Side-chain swaps in a nanobody against a coil-containing protein

The starting design is a 125-residue nanobody (VHH) that sits across helices and loops of a coil-containing protein from a Pseudomonadota bacterium. All structures here are predicted, and every binding outcome is inferred from them rather than measured.

Target: MKYLKIDKCEAFNRRVSELAQARSMEPPREQNTLDLLEVMVNGMPQGGFDPATMKKRLRLMDVIEQARTNGMADQVGFEDADFEELKACAKSAKWVMLSADIVALTDEIEAGGSGS

Starting design: QVQLQESGGGTVQPGGSLKLSCSAAPELFSRLQSMGWFRQAPGQEREFVAGIQLYNGDTYYADSVKGRFTISRDNAMNAVYLQMNSVKAEDTAVYYCAASRGGGGGFFEEDYDYWGQGTQVTVSS

Here is the predicted structure of the unmutated complex.
Amino acid sequence: MKYLKIDKCEAFNRRVSELAQARSMEPPREQNTLDLLEVMVNGMPQGGFDPATMKKRLRLMDVIEQARTNGMADQVGFEDADFEELKACAKSAKWVMLSADIVALTDEIEAGGSGS
Amino acid sequence: QVQLQESGGGTVQPGGSLKLSCSAAPELFSRLQSMGWFRQAPGQEREFVAGIQLYNGDTYYADSVKGRFTISRDNAMNAVYLQMNSVKAEDTAVYYCAASRGGGGGFFEEDYDYWGQGTQVTVSS
């Protein structure tokens, strides 16, 4: 099992809030680690999804959803094989927002998270 | 090469309802992270109306339409919809569908890569 901490993405949320304020707009709901993970997992691989990749991505989404449903979870755990697919997701993800939280999460995933 | 196509615009009475549709080319839709609706009245800047994250269904709305408009998705039809209820004269505008492939966005106009050509909605008595 590999674990990632569920944190508030304070730098991400502050940047969105600053941009919204500059445009006199109310910011969207605050994002956390699970929201960034969902973005990574739903990123399009080069050339599209094959069925094996799609199956792995759907298992990752199930894990994220269960962690989200547990409103008190402070971490999310992945089986080792699923974490390898998460590494592939993080490497290929494209972002429209510059954020230290995205970089830190990407680095944590590439380092293998925490745990056994 | 039409990437996004709006439909369903027209004339509606104040207090009435109208449903807008936006379909994406199948190969584009599979790559999208978010879709949204913007509108522009004559002489005004384009403004955000509603957005949806396609992977989880999360929705968000401008304060001016919250409670009256509903955005929804239909993955089988590669489409999103905007249900407009209790329409007001101030809702008169050209409505644009927009889509983004990039993550962490969909909140601001510059987050969107793809835009439809727009559909006119006119609220008149």
């Amino acid at each position: 099992m590999k674990y990632l901490k569920i944190d508030k993405c304070e730098a991400f949320n502050r940047r969105v809030s600053e941009l919204a304020q500059a445009r006199s707009m109310e910011p969207p709901r605050e994002q956390n680690t699970l929201d960034l993970l969902e973005v990574m997992v739903n990123g399009m691989p080069q050339g599209g999804f094959d069925p094996a990749t799609m199956k792995k991505r759907l298992r990752l989404m199930d894990v994220i959803e269960q962690a989200r449903t547990n409103g008190m979870a402070d971490q999310v755990g992945f089986e080792d094989a699923d974490f390898e697919e998460l590494k592939a997701c993080a490497k290929s993800a494209k972002w429209v927002m510059l954020s230290a939280d995205i970089v830190a999460l990407t680095d944590e995933i590439e380092a293998g998270g925490s745990g056994s | 090469q039409v990437q996004l196509q709006e439909s369903g615009g027209g004339t509606v009475q104040p207090g009435g309802s109208l449903k807008l549709s936006c379909s994406a080319a199948p190969e584009l839709f599979s790559r999208l992270q978010s879709m949204g609706w913007f509108r522009q009245a004559p002489g005004q800047e384009r403004e955000f109306v509603a957005g949806i994250q396609l992977y989880n269904g999360d929705t968000y709305y401008a304060d001016s339409v919250k409670g009256r408009f509903t955005i929804s998705r239909d993955n089988a039809m590669n489409a999103v919809y905007l249900q407009m209820n209790s329409v007001k004269a101030e809702d008169t505008a050209v409505y644009y569908c927009a889509a983004s492939r990039g993550g962490g966005g969909g909140f601001f106009e510059e987050d969107y890569d793809y835009w439809g050509q727009g559909t006119q909605v006119t609220v008149s008595s």

Numbering runs sequentially along each chain, not by an antibody scheme. In the binder's CDR3, G103 pairs backbones with target K94 and V96, while D111 rests on V96. Binder F107 and F108 cover target V16, L19, A20, R23, M25 and P28, and binder E110 forms a salt bridge with R23.

In CDR2, Y55 lies against target E38, V39 and N42, N56 hydrogen-bonds to E38, and D58 pairs with target R29. In CDR1, R31 meets target M44, and Q33 hydrogen-bonds to the target backbone at V39 and N42. Framework F48 touches target M25, and framework D63 sits near the like-charged target E26.

1. With G104→K in place, the binder is predicted to bind far worse than the starting design, which remains the current lead. The glycine grazes target F12, V39, W95, V96 and M97, and the lysine variant has no reliable pose. A long, charged side chain probably fits badly in such hydrophobic surroundings.

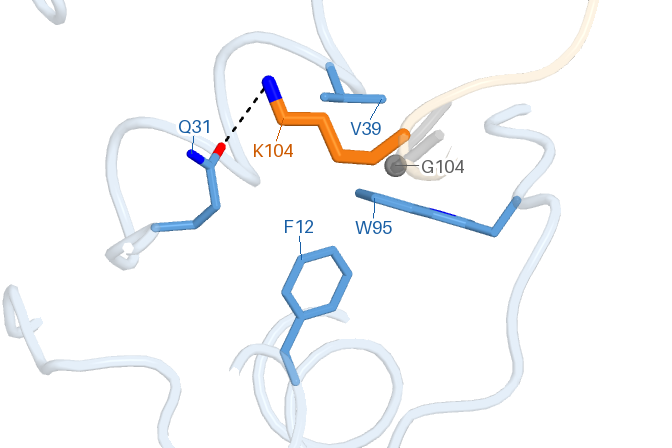
G104→K near target F12, Q31, V39 and W95, with the old residue gray, the new one orange and target residues blue. Throughout, dashed lines are the polar contacts of just the one model drawn; the text follows the consensus of the predictions, so the two can differ.

2. By the model's reckoning, the G103→R variant is a weaker binder than the current lead. The glycine makes backbone hydrogen bonds with target K94 and V96, whereas the variant cannot be placed with confidence. Arginine may obstruct the close approach that this pairing needs.

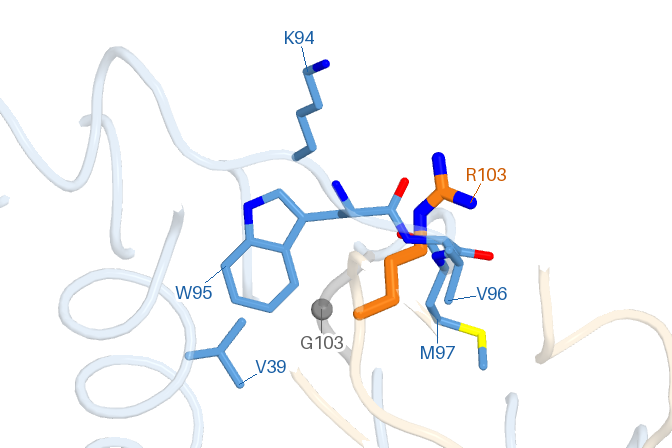
G103→R, laid onto the earlier design's pose, with target V39, K94, W95, V96 and M97.

3. Variant D111→G has a predicted affinity similar to the current lead's and is not kept. Contact with target V96 dwindles, while binder D63 gains packing and a backbone hydrogen bond with target S24. The aspartate side chain seems dispensable in this design.

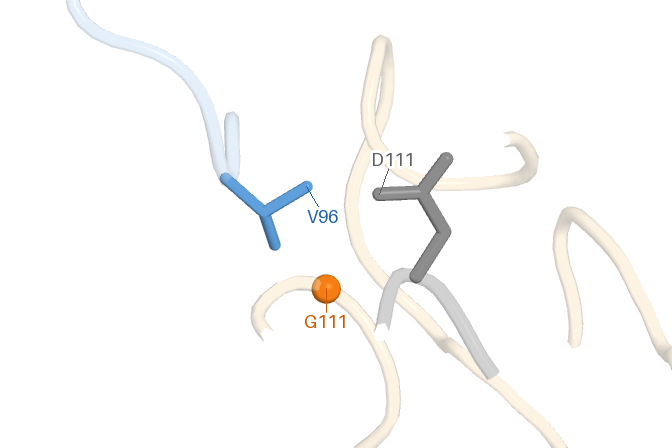
D111→G beside target V96.

4. With Y55→N, the binder is expected to bind worse than the current lead. The tyrosine lies along the target helix at E38, V39 and N42, and the pose becomes uncertain without it. Asparagine is probably too small to replace the ring's broad surface.

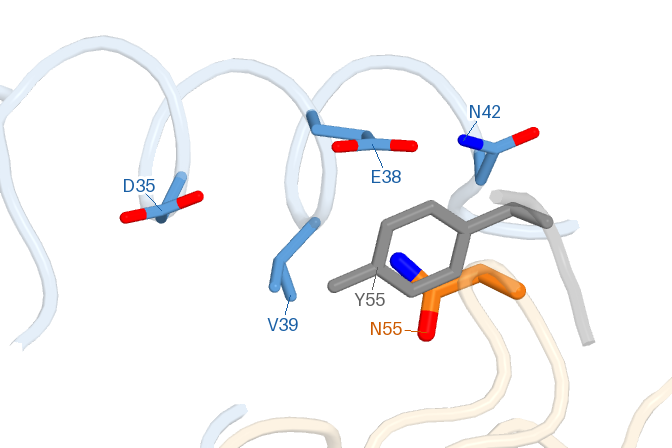
Y55→N with target D35, E38, V39 and N42.

5. As modelled, the R31→W variant is a weaker binder than the current lead. Arginine leans on target M44, but tryptophan yields no dependable pose. A rigid, bulky ring may suit this spot less well than a flexible, charged chain.

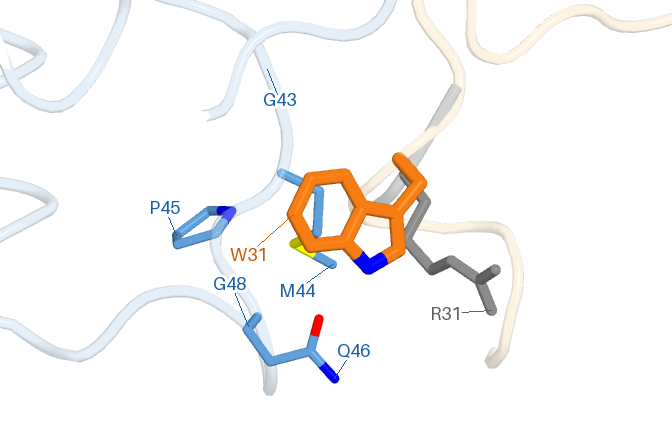
R31→W, laid onto the earlier design's pose, with target G43, M44, P45, Q46 and G48.

6. Variant Q33→E has lower predicted affinity than the current lead. Glutamine hydrogen-bonds to the target backbone at V39 and N42, while the variant's placement is unresolved. Glutamate has nearly the same shape, but its side chain cannot donate a hydrogen bond, and its charge may be unwelcome near backbone carbonyls.

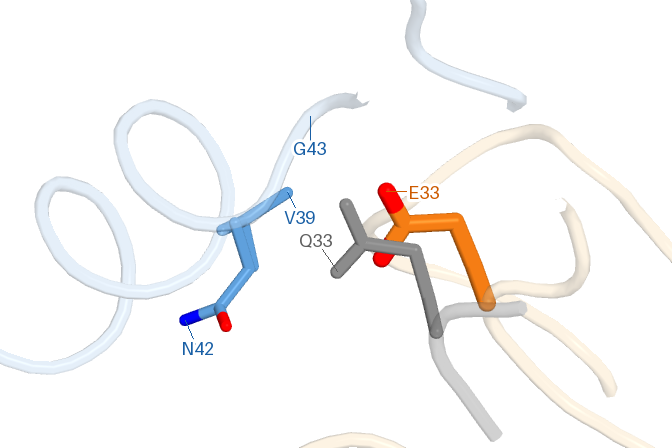
Q33→E with target V39, N42 and G43.

7. With Y60→W in place, the binder is predicted to bind better, and this variant becomes the current lead. The CDR2 tyrosine has no consistent target contact, whereas tryptophan reaches target P28. Binder D63 also gains packing and a backbone hydrogen bond with target S24. The larger ring plausibly closes a gap against this target loop.

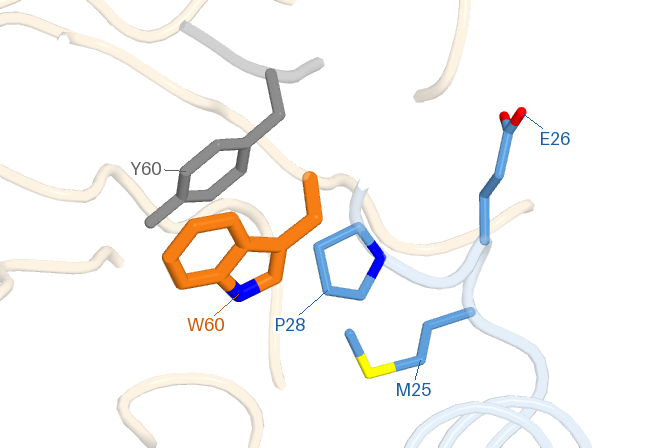
Y60→W with target M25, E26 and P28.

8. By the model's reckoning, the G105→F variant is a far stronger binder than the current lead, and the swap is carried forward alongside W60. Glycine only brushes target V96, while phenylalanine settles against target V16, P28 and Q31. Filling this largely nonpolar site appears to outweigh the costs: binder W60 leaves target P28, binder K66 leaves target E26, and binder R101 approaches the like-charged target K94.

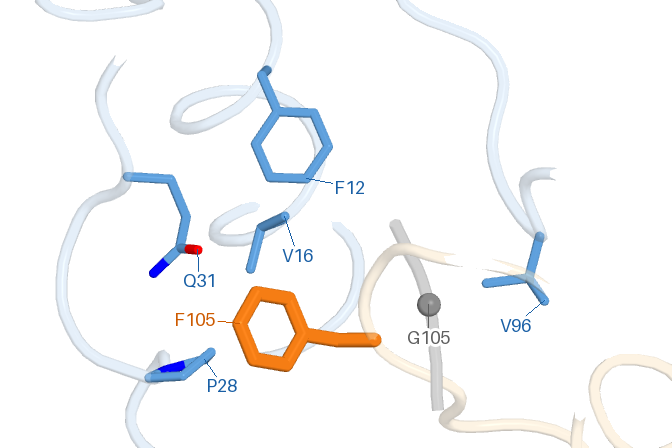
G105→F with target F12, V16, P28, Q31 and V96.

9. Variant F105→E has far lower computed affinity than the current lead. Glutamate keeps target P28 but loses V16 and Q31. Binder W60 and K66 return to target P28 and E26, respectively, which apparently cannot offset putting a charge where the ring sits.

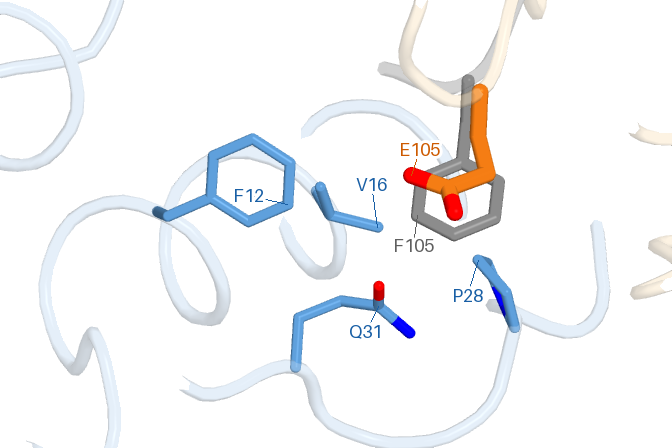
F105→E with target F12, V16, P28 and Q31.

10. With G106→Y, the binder is expected to bind far worse than the current lead. A glancing touch on target V96 becomes real packing, and binder K66 regains target E26, but binder W60 loses its contact with target M25. These contacts do not explain so large a drop. CDR3 may need glycine's flexibility here.

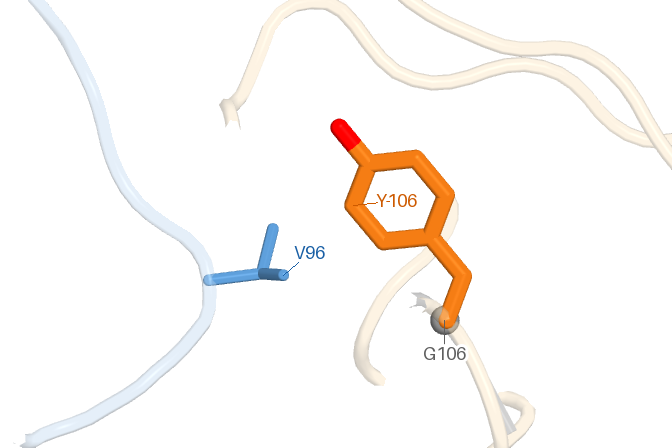
G106→Y beside target V96.

11. As modelled, the D111→L variant is a much weaker binder than the current lead. Although hydrophobic, leucine makes less contact with target V96 than aspartate does. Binder W60 also loses target M25, while binder K66 gains target E26. Since glycine is tolerated here in the starting design, added nonpolar bulk is a likelier cause than lost charge.

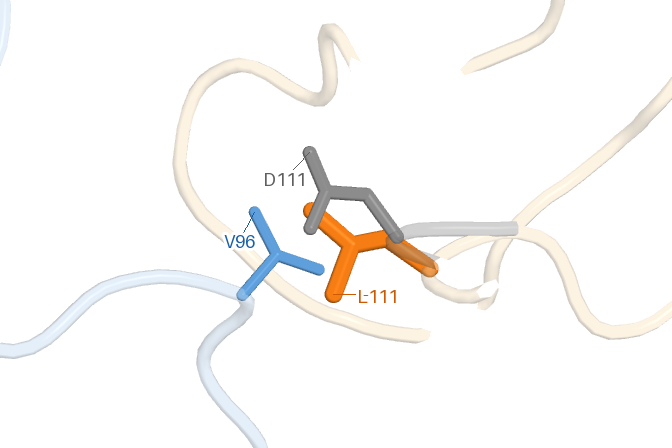
D111→L beside target V96.

12. Variant D111→W has far lower predicted affinity than the current lead. Tryptophan keeps target V96 and adds L19 and M97, and binder K66 again meets target E26. The wider contact does not account for the result, though a large hydrophobic group here may disturb how CDR3 sits.

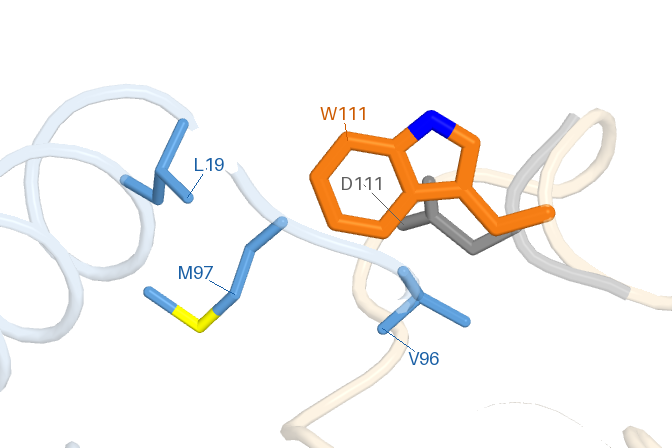
D111→W with target L19, V96 and M97.

13. With F105→M in place, the binder is predicted to bind far worse than the current lead. Methionine retains target V16, P28 and Q31 and adds F12, while binder W60 regains P28. The contacts alone offer no explanation, but a flexible chain may fill the site less snugly than a flat ring.

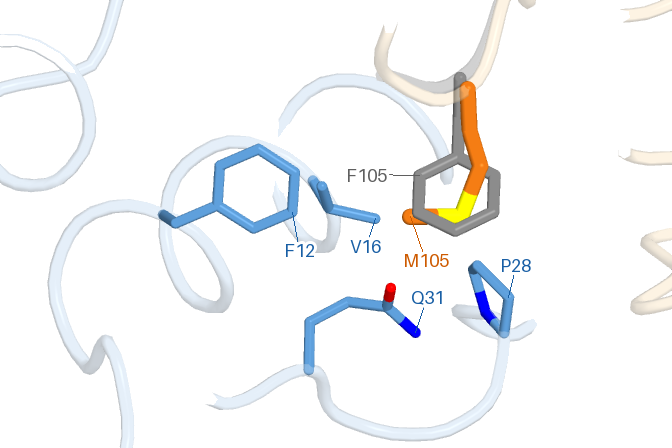
F105→M with target F12, V16, P28 and Q31.

14. By the model's reckoning, the Q33→L/D58→Y variant is a stronger binder than the current lead and replaces it. At binder position 33, hydrogen bonds to the target backbone give way to packing on target N42. At position 58, the salt bridge to target R29 gives way to packing on P28 and R29 and a hydrogen bond to the R29 backbone. Binder W60 regains target P28, and binder D63 releases target S24. Better surface fit may repay the lost polar contacts, but neither swap is tested alone, so neither can take the credit.

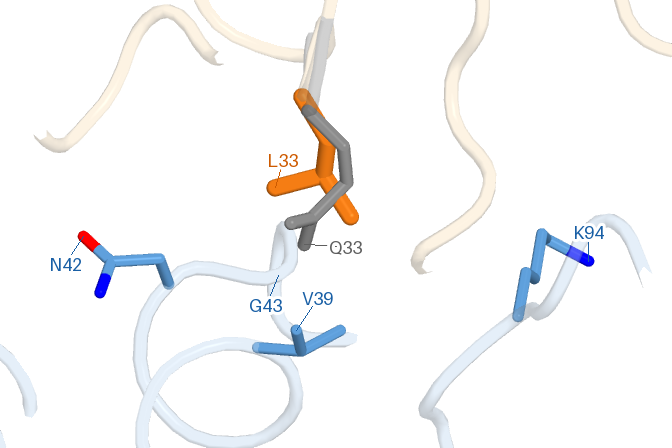
Q33→L with target V39, N42, G43 and K94.

15. Variant R31→K has about the same predicted affinity as the current lead, which keeps its arginine. Both side chains rest on target M44, suggesting that either long, flexible, positive residue serves.

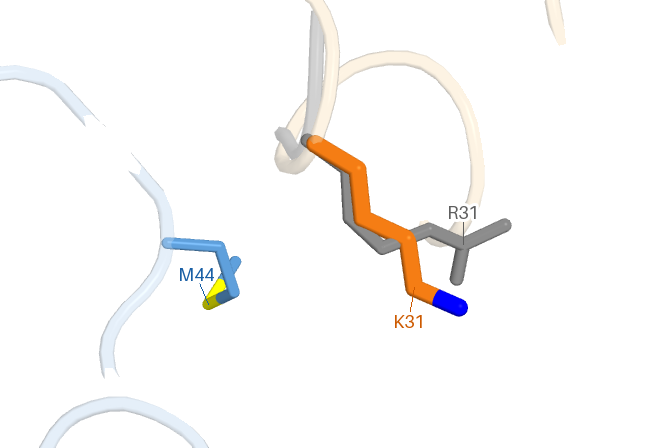
R31→K beside target M44.

16. With Y58→W, the binder is expected to bind worse than the current lead. Tryptophan stays on target R29 and reaches Q31 and D35, but gives up P28 and the hydrogen bond to the R29 backbone. Tyrosine's size and hydroxyl probably match this loop better.

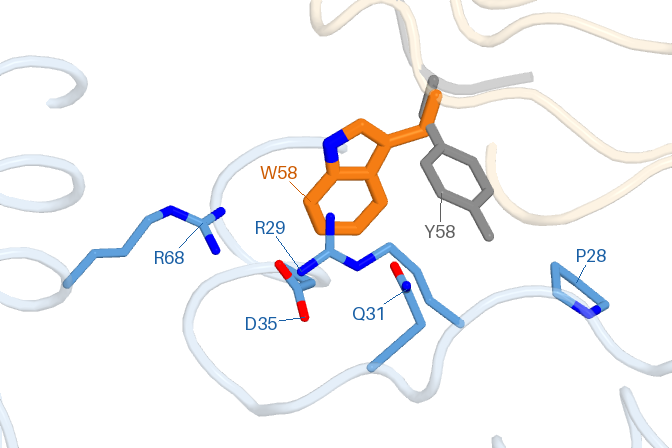
Y58→W with target P28, R29, Q31, D35 and R68.

17. As modelled, the F105→W variant is a far weaker binder than the current lead. Tryptophan keeps target V16, P28 and Q31 and adds F12, and binder D63 recovers its hold on target S24. The contacts do not explain the loss. Together with glycine, glutamate and methionine, this result suggests a site selective for phenylalanine's shape.

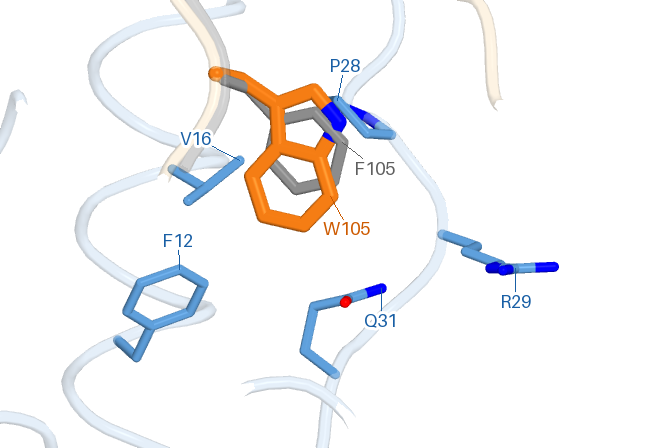
F105→W with target F12, V16, P28, R29 and Q31.

The best design overall is variant 14, carrying Q33→L/D58→Y/Y60→W/G105→F. Its interface is modelled with confidence, and it is predicted to bind far better than the starting design.

Final design: QVQLQESGGGTVQPGGSLKLSCSAAPELFSRLLSMGWFRQAPGQEREFVAGIQLYNGYTWYADSVKGRFTISRDNAMNAVYLQMNSVKAEDTAVYYCAASRGGGFGFFEEDYDYWGQGTQVTVSS

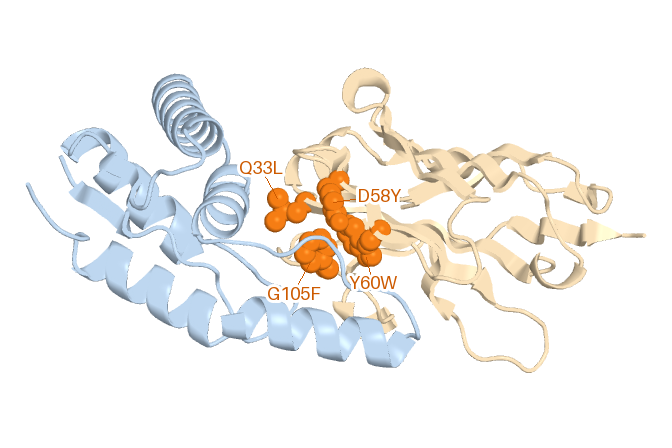
The final complex, with the target pale blue, the binder pale orange and side chains that differ from the start as orange spheres.

For this target, the predictions favor aromatic side chains gathered around target P28 and the nearby V16. Binder F105 brings the largest single gain, W60 adds to it, and Y58 is favored in combination with L33 on target N42. Binder F107 and F108 cover the adjoining helix, though no swap tests them. The predictions also favor keeping tyrosine at binder position 55, arginine or lysine at 31, and glycine at 103, 104 and 106, with G103 paired to the target backbone at K94 and V96.

They argue against large side chains at those glycines, bulky hydrophobic residues at 111, glutamate at 33 or 105, methionine at 105, and tryptophan at 31, 58 or 105. Touching more target residues does not by itself improve predicted binding, and the fit of each side chain appears to matter more.